Designing a minibinder against ApaG, one change at a time

Our target is ApaG, a bacterial protein annotated as a Co2+/Mg2+ efflux protein, here from Bacteroidota and possibly one domain of a longer chain. The binder is an 87-residue minibinder.

Target sequence: MQALTTHGIRIGVESDFRPGQSFPHRSQYLHVYTIHIKNYNEYPVQLISRHWDITEGDGSKKVVDGPGVVGEQPLIEPEGFHSYSSFCVLAFPLGRMSGYYTMIRLDTGEAFNVDIPAFNLVVPDLLN
Starting binder sequence: QKFEAENPIELSRKEKITEEELEKLLEKQFKKIYGRELTEKQKEQIEDNAEITYNVLKELPKNAKISVVVYVDDNGGIFMEMQVRKD

Computed backbone of the complex, before any changes:
């Protein structure tokens, strides 16, 4: 698991390839990634938006900006934890994601960015 | 570049949605964002994404929900993200 801590918020990432739900013959490679968020601060925070930089094996780049973590803006109490999983479909068997969340501390309303550790999205057969 | 649609498609395992109905929902969202007539390649992309989404939905626990967001780039390309949530 890759992990980073920014402003007292720890972001951990795990990812897996889903071979049984992928269609390589039509360039569809399904991945699942799980995000783990721990708030080490003494104040509550809320996740407001996400930013992703996605690179695929052909060198193409995609930027995703969106509110929350798709359908929710979780509030994370002091010493609190939040986890979610997302699926994405890549056109190539190799890709990479990195980015940041924008959060606010609820006691002051101050916004800040929390780094998401970069991780690779790899079809395991390419490793041999 | 890509932009998230403001209103994700919310689905649950308990809904009796067919793959064809899901395809129509994705097509409707894509048309809303894209604003133009769909090419045959774009229709094929929507069909392929609907199949993957349907297969993911079928394998979720009965009390789970999935949020699906369609992104459309300036060239009419599609990217899709799906988040699993528990009720």
């Amino acid at each position: 698991m890759q992990a980073l801590t920014t402003h007292g918020i720890r972001i951990g990432v795990e990812s897996d390839f889903r071979p049984g739900q992928s269609f390589p013959h039509r360039s569809q490679y399904l991945h699942v990634y799980t995000i783990h968020i721990k708030n080490y601060n003494e104040y509550p925070v809320q996740l407001i938006s996400r930013h992703w930089d996605i690179t695929e094996g052909d060198g193409s780049k995609k930027v995703v900006d969106g509110p929350g973590v798709v359908g929710e803006q979780p509030l994370i109490e002091p010493e609190g934890f939040h986890s979610y999983s997302s699926f994405c479909v890549l056109a190539f068997p190799l890709g990479r994601m990195s980015g940041y969340y924008t959060m606010i501390r609820l006691d002051t309303g101050e916004a800040f960015n929390v780094d998401i550790p970069a991780f690779n999205l790899v079809v395991p057969d390419l490793l041999n | 570049q890509k932009f998230e649609a403001e209103n994700p498609i919310e689905l649950s395992r308990k809904e009796k949605i067919t793959e064809e109905e899901l395809e129509k929902l994705l097509e409707k969202q894509f048309k809303k964002i894209y604003g133009r007539e769909l090419t045959e390649k774009q229709k094929e992309q929507i069909e392929d994404n609907a199949e993957i989404t349907y297969n993911v939905l079928k394998e979720l626990p009965k009390n789970a929900k999935i949020s699906v967001v369609v992104y459309v780039d300036d060239n009419g390309g599609i990217f899709m993200e799906m988040q699993v949530r528990k009720d």

The site is a strand-rich face of the target. Its Phe87 and Ser85 lie on a strand that pairs, backbone to backbone, with the binder's strand 3. Around them the target offers nonpolar surface at Leu30, Val64, Val69, Val70 and Val89, positive charge at Arg26 and Arg50, and negative charge at Glu72. The starting binder covers this face with helix 2 and strands 2 and 3. Every structure here is a computed model, and whether a mutation helps, hurts or leaves binding alone is likewise a calculation, not a measurement. Each design is compared with the best design so far.

1. The first design carries E4S/N49I/M82I/V84L. In the starting binder, Glu4 in a loop and Asn49 on helix 2 make only faint contacts with the target. On strand 3, Met82 and Val84 both pack against target Phe87 and pair with the target strand through their backbones. Predicted affinity is lower, so the starting design stands. The backbone pairing survives and Ile82 still covers Phe87, but Leu84 no longer does, and binder Asp48 shifts from target Arg26 to Gln28. Lost packing may contribute, though four mutations together cannot be separated.

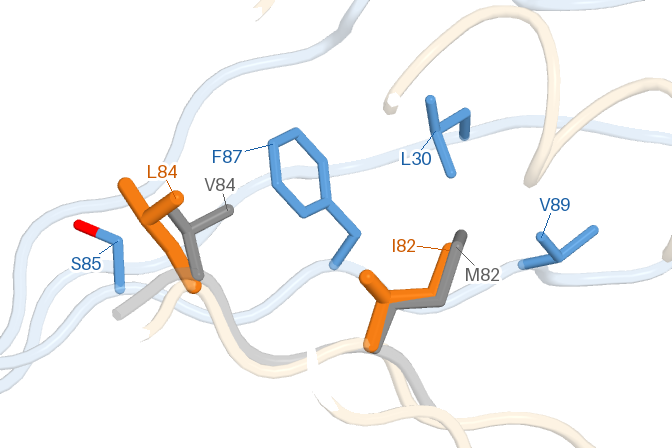
M82I and V84L on binder strand 3, in orange with the old side chains in gray, near target Leu30, Ser85, Phe87 and Val89 in blue. Throughout, dashed lines are the polar contacts of just the one model drawn; the text goes by what most predictions agree on, which may be fewer bonds.

2. Next comes V56I alone. Val56 sits on binder helix 2 and packs against target Phe87. This mutation is disfavored by the calculation, and the starting design is kept. Ile56 holds on to Phe87 and also reaches target Leu30, so the larger side chain gains nonpolar contact and still scores worse. The contacts do not explain the result.

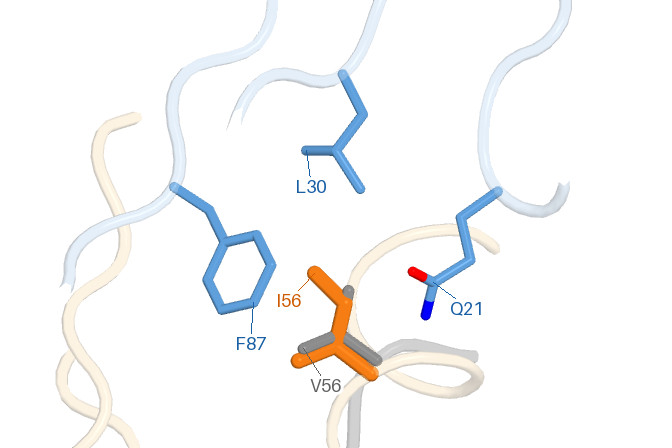
V56I on binder helix 2, with target Gln21, Leu30 and Phe87.

3. R85F changes the far end of binder strand 3, where Arg85 lies against target Glu72. The predicted effect is neutral, and the mutation is not carried forward. Phe85 rests on target Val70, Glu72 and His82, while neighboring binder residues Glu81 and Gln83 each give up some packing. A plausible reading is that the new nonpolar contact is offset by what the neighbors lose.

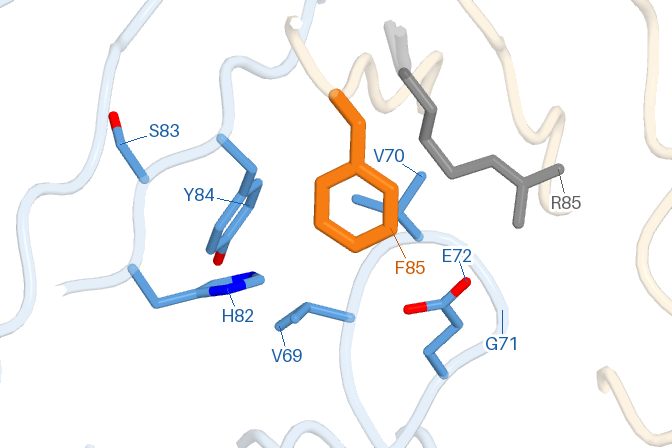
R85F on binder strand 3, with target Val69, Val70, Gly71, Glu72, His82, Ser83 and Tyr84.

4. Q83K stays on the same strand. Binder Gln83 hydrogen-bonds to the target backbone at Val69 and to Glu72, and packs on target Val69, Val70 and Tyr84. The mutation is predicted to weaken binding, so Gln83 remains. Lys83 forms a salt bridge with target Glu72 and keeps its packing on Val70 and Tyr84, but loses Val69. Opposite charges ought to suit each other here, so the contacts leave the drop only partly explained.

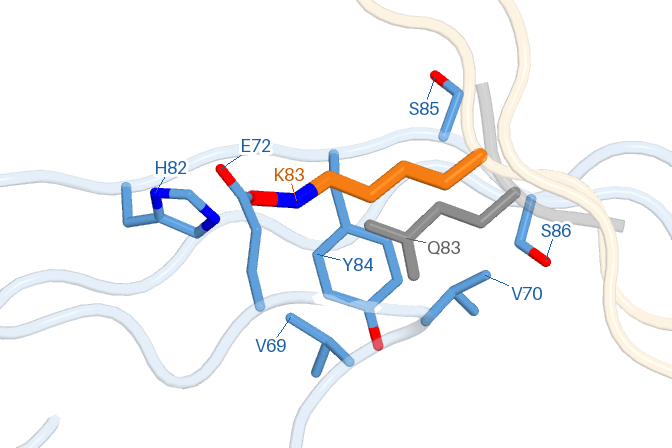
Q83K on binder strand 3, with target Val69, Val70, Glu72, His82, Tyr84, Ser85 and Ser86.

5. D48I turns to binder helix 2, where Asp48 makes a salt bridge with target Arg26. This design underperforms the best design so far in silico and is set aside. Ile48 packs on target Phe23, Arg26 and Gln28, so it touches more residues than Asp48 did. The likely cost is charge: a nonpolar side chain cannot pair with the arginine.

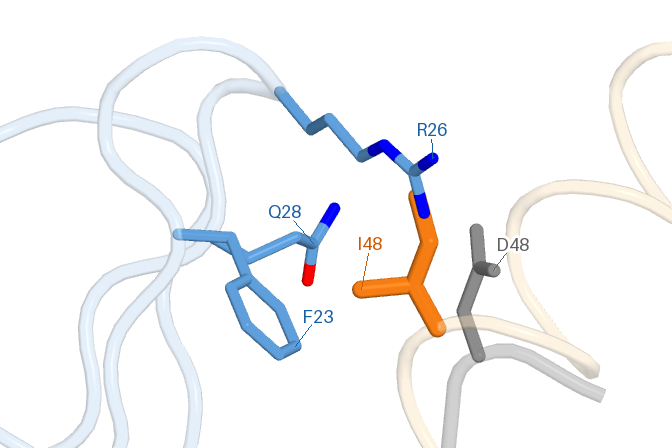
D48I on binder helix 2, with target Phe23, Arg26 and Gln28.

6. Y71H sits on binder strand 2. Tyr71 hydrogen-bonds to target Arg50 and packs on target Val64. Here the predicted effect is positive, and Y71H is carried forward. His71 keeps the packing on Val64 but not the hydrogen bond. Losing a polar contact would not by itself suggest a gain, so the interface contacts do not account for it. What they do show is that a smaller aromatic ring can still cover the valine.

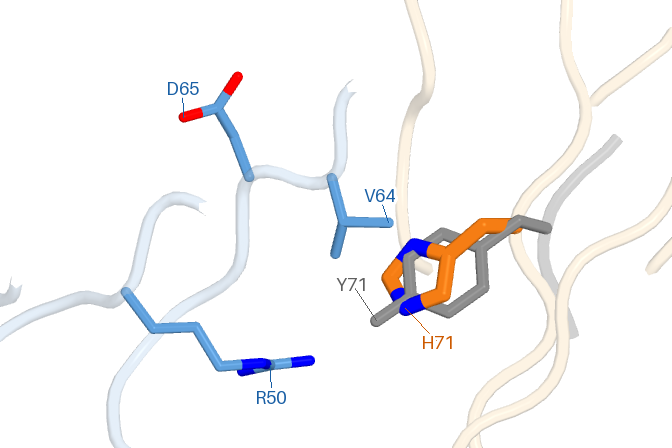
Y71H on binder strand 2, with target Arg50, Val64 and Asp65.

7. M80I is added to that design. Met80, on binder strand 3, has only slight contact with target Phe87, Cys88 and Val89. The mutation outperforms the best design so far in silico and is carried forward with Y71H. Ile80 just grazes Phe87, binder Phe79 gives up its packing on target Ile54 and Cys88, and binder Gln83 now bonds to the backbone of target Val70 instead of Val69. None of this clearly explains the gain; the cause may lie within the binder.

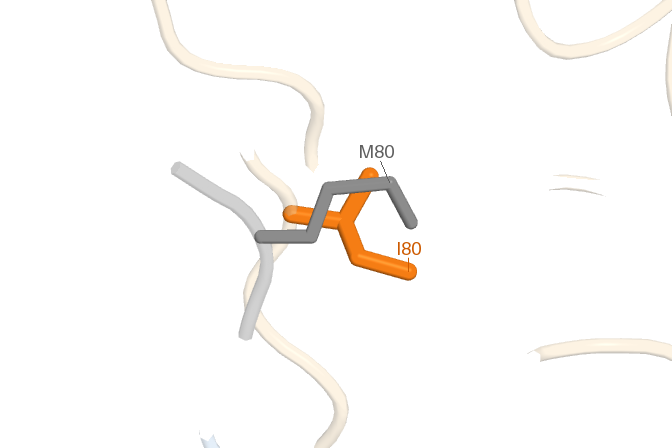
M80I on binder strand 3, where no target residue is close enough to be drawn.

8. E81R reverses a charge in the middle of binder strand 3. Glu81 makes a salt bridge with target Arg50 and packs on target Val70. Predicted affinity is far lower, and Glu81 is kept. The model gives no reliable placement for the binder, so there are no new contacts to interpret. The probable reason is repulsion, since the mutation sets a positive side chain where a negative one had met an arginine.

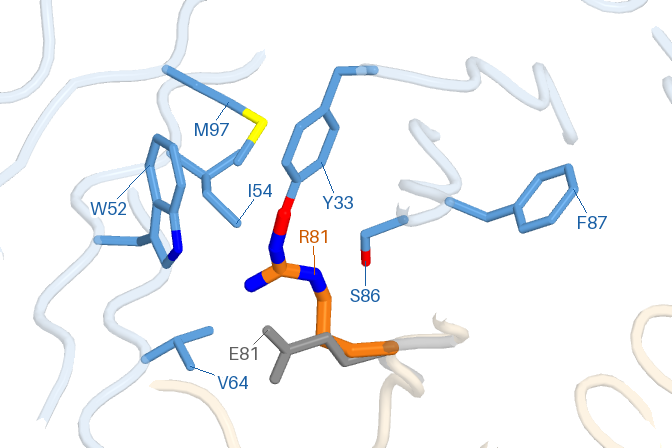
E81R on binder strand 3, with target Tyr33, Trp52, Ile54, Val64, Ser86, Phe87 and Met97.

9. F79S removes a large aromatic side chain from binder strand 3. Phe79 packs on target Lys62 and Val64. The calculation strongly disfavors the mutation, and Phe79 stays. Ser79 makes no lasting contact with the target, and packing by binder Pro8, Ile52 and Ser67 disappears as well. Serine is small and polar, so it probably cannot replace the nonpolar surface that phenylalanine provides.

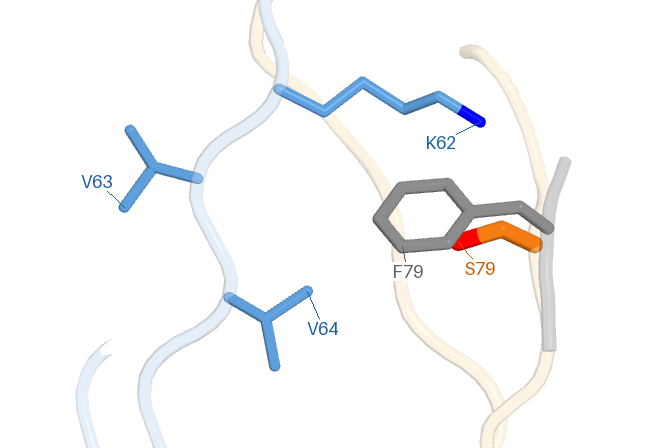
F79S on binder strand 3, with target Lys62, Val63 and Val64.

10. G77N lies at the start of binder strand 3, where Gly77 has no stable contact with the target. Predicted affinity barely moves, and the glycine is retained. Asn77 does not reach the target either. Elsewhere, binder Phe3 picks up target Pro67 and Gln73, and binder Arg85 bonds to the backbone of target Val70, with no evident benefit. A position this far from the partner would be expected to matter little.

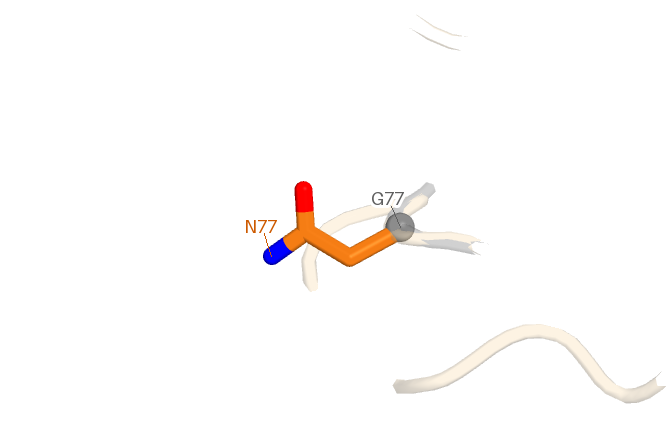
G77N on binder strand 3, where no target residue is close enough to be drawn.

11. F3M/E4R/E59R/I80S combines four mutations. Phe3 packs on target Asp65, Glu4 brushes target Pro67, Glu59 on helix 2 packs on target Gln21, and Ile80 only grazes Phe87. The design is predicted to bind about as well as the best design so far, which remains in place. Met3 covers target Asp65, Gly66 and Pro67, Arg4 and Arg59 keep their predecessors' contacts, and Ser80 touches nothing steadily. Binder Asp48 loses target Arg26. Gains and losses may cancel, but the combination cannot say which.

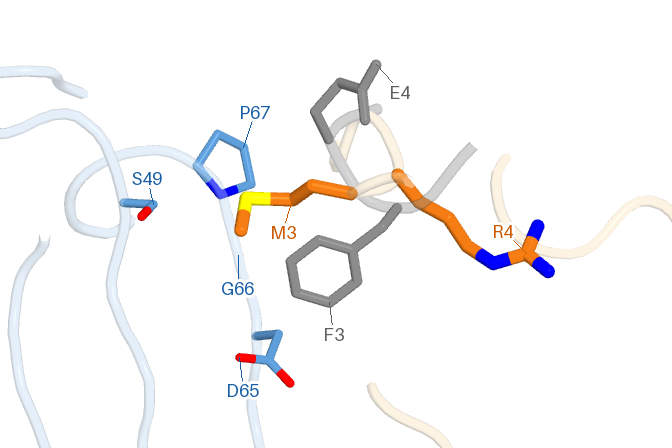
F3M and E4R in the binder's first loop, with target Ser49, Asp65, Gly66 and Pro67.

12. F3M is now tested alone, again replacing the Phe3 that packs on target Asp65. The calculation sees no real difference, and Phe3 is kept. Met3 packs on target Pro67 instead. Both side chains are large and nonpolar, which may be why one can stand in for the other.

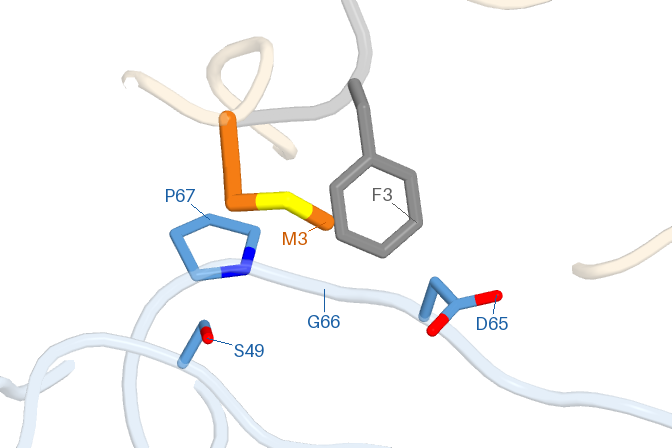
F3M with the old binder laid onto the new pose, near target Ser49, Asp65, Gly66 and Pro67.

13. E6H/D48I/E51L/E81K replaces four acidic residues. Binder Glu6 and Glu81 both form salt bridges with target Arg50, while Asp48 and Glu51 both do so with target Arg26. The design is predicted to bind far more weakly, and none of its mutations is kept. No trustworthy pose emerges, so new contacts cannot be read. Stripping negative charge from around two arginines is the likely problem, although the shares of the four mutations remain unknown.

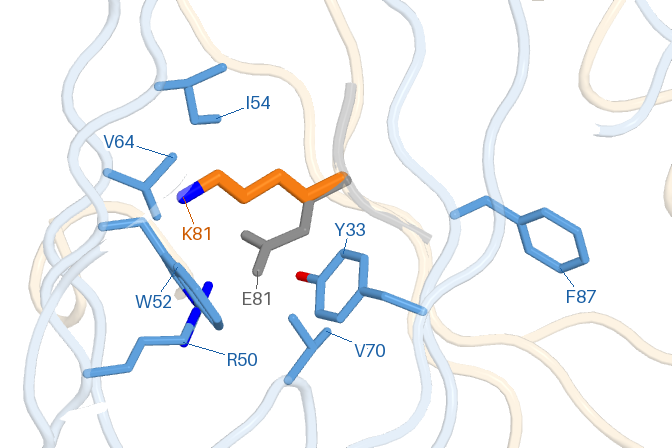
E81K laid onto the earlier design's pose, with target Tyr33, Arg50, Trp52, Ile54, Val64, Val70 and Phe87.

14. F3Y returns to the first loop, where Phe3 packs on target Asp65. The predicted change is negligible, and Phe3 stays. Tyr3 spreads over target Ile48, Ser49 and Pro67, while binder Ser67 lets go of target Val70. The ring is retained with a polar group added, and this edge of the site seems indifferent to the difference.

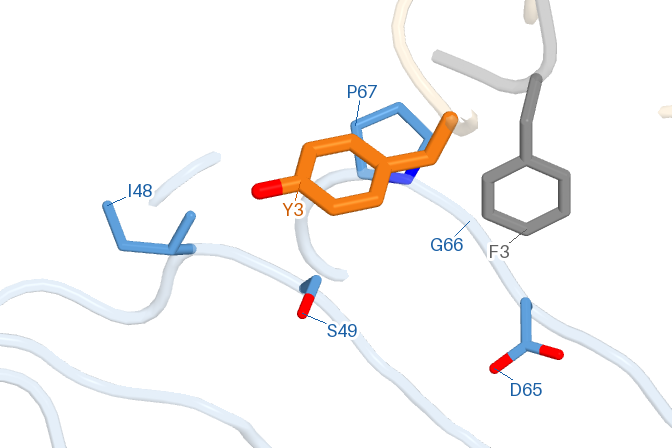
F3Y in the binder's first loop, with target Ile48, Ser49, Asp65, Gly66 and Pro67.

15. E81D keeps the negative charge but shortens the side chain that pairs with target Arg50 and packs on target Val70. Predicted affinity falls steeply, and Glu81 is retained. Asp81 still shows both the salt bridge and the packing, while binder Pro8 loses Val70 and Asp48 loses a backbone hydrogen bond to Arg26. Charge alone is evidently not enough in the model; the shorter reach may strain the fit, though the contacts at this position do not show it.

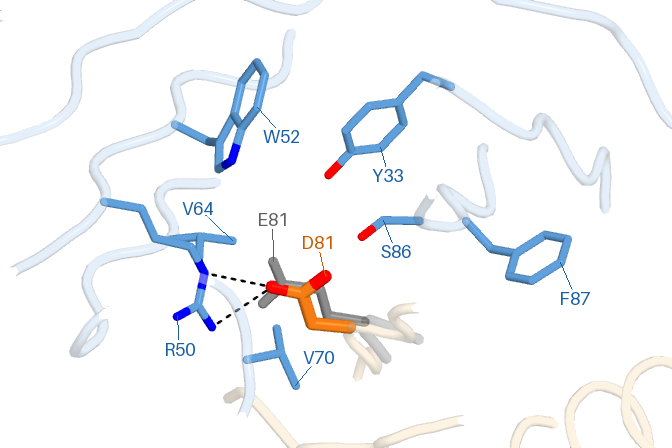
E81D on binder strand 3, with target Tyr33, Arg50, Trp52, Val64, Val70, Ser86 and Phe87.

16. V56M revisits binder helix 2, where Val56 packs on target Phe87. The predicted effect is strongly negative, and valine stays. Met56 touches target Gln21, Leu30 and Phe87, more than valine did, while Asp48 and Glu51 loosen their hold on Arg26 and Phe23. The long, flexible side chain may fit poorly, but added contact clearly does not guarantee a better prediction.

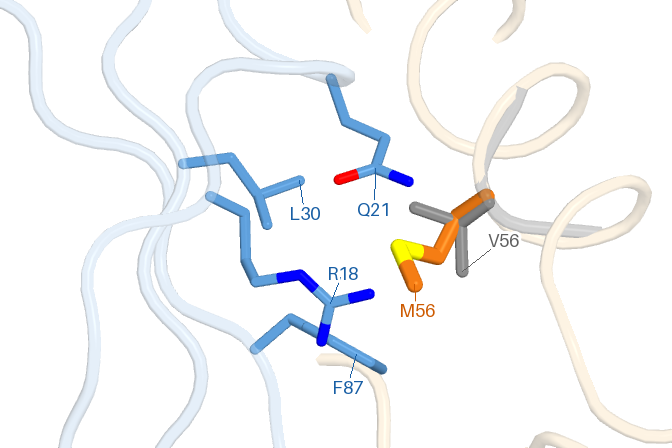
V56M on binder helix 2, with target Arg18, Gln21, Leu30 and Phe87.

17. V56I/I80P/Q83V/V84L changes four positions. Val56 packs on target Phe87; Ile80 barely reaches it; Gln83 packs on target Val69, Val70 and Tyr84 and hydrogen-bonds to Glu72 and the Val70 backbone; Val84 pairs with Ser85 and packs on Phe87. Together they are predicted to strengthen binding, and all four are carried forward. Ile56 adds target Leu30, Val83 keeps Val69 and Val70, and Leu84 keeps its backbone pairing but packs on Ser85. Pro80 has no steady contact. Valine suits the nonpolar patch, but the gain belongs to the set, not to any one mutation.

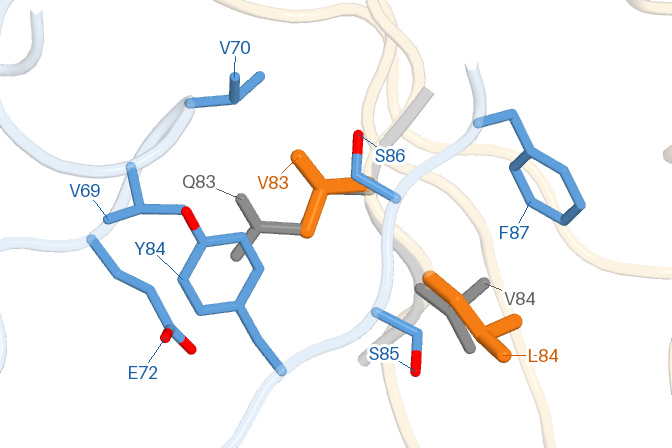
Q83V and V84L on binder strand 3, with target Val69, Val70, Glu72, Tyr84, Ser85, Ser86 and Phe87.

This last design is the overall best, with predicted affinity far higher than the start. It carries V56I/Y71H/M80P/Q83V/V84L relative to the starting sequence.

Final binder sequence: QKFEAENPIELSRKEKITEEELEKLLEKQFKKIYGRELTEKQKEQIEDNAEITYNILKELPKNAKISVVVHVDDNGGIFPEMVLRKD

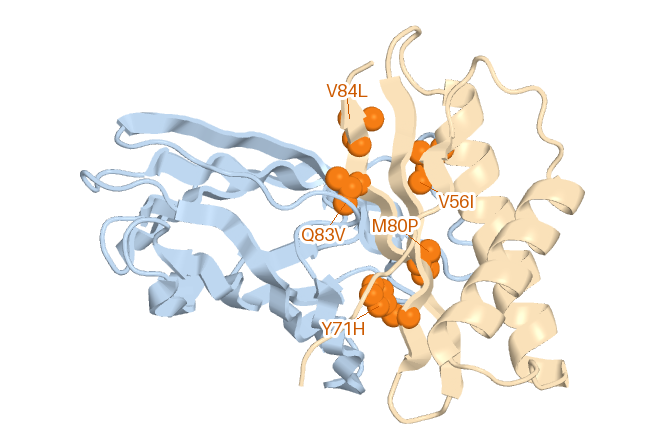
The whole final complex, with the target in pale blue, the binder in pale orange, and the side chains that differ from the start as orange spheres.

So what does this target want from a binder? The predictions favor, above all, glutamate at binder position 81, facing target Arg50. Arginine fails there, and so does the shorter aspartate, so both charge and length appear to matter. They also favor a large nonpolar side chain at position 79 over target Lys62 and Val64; serine is a poor substitute. At position 71, histidine is preferred to tyrosine, with packing on Val64 preserved.

Near target Arg26, acidic residues look sensible and isoleucine at 48 is disfavored, yet the final model loses Asp48's contacts with that arginine while Glu51 keeps its salt bridge. The charge helps, then, but not every contact is essential. At position 56, facing Phe87 and Leu30, methionine is best avoided. Isoleucine does worse alone in the starting design but belongs to the winning set, so its value may depend on its surroundings.

At position 83, lysine is disfavored, while valine against Val69 and Val70 appears in the best design, untested alone. Leucine at 84 occurs in both a losing and a winning combination, so it remains unresolved. Position 3 accepts phenylalanine, methionine or tyrosine, and position 85 tolerates arginine or phenylalanine. The broad advice from these predictions is to keep the strand pairing, match the arginines with acids of the right length, cover the nonpolar patches, and not assume that more contacts mean tighter binding.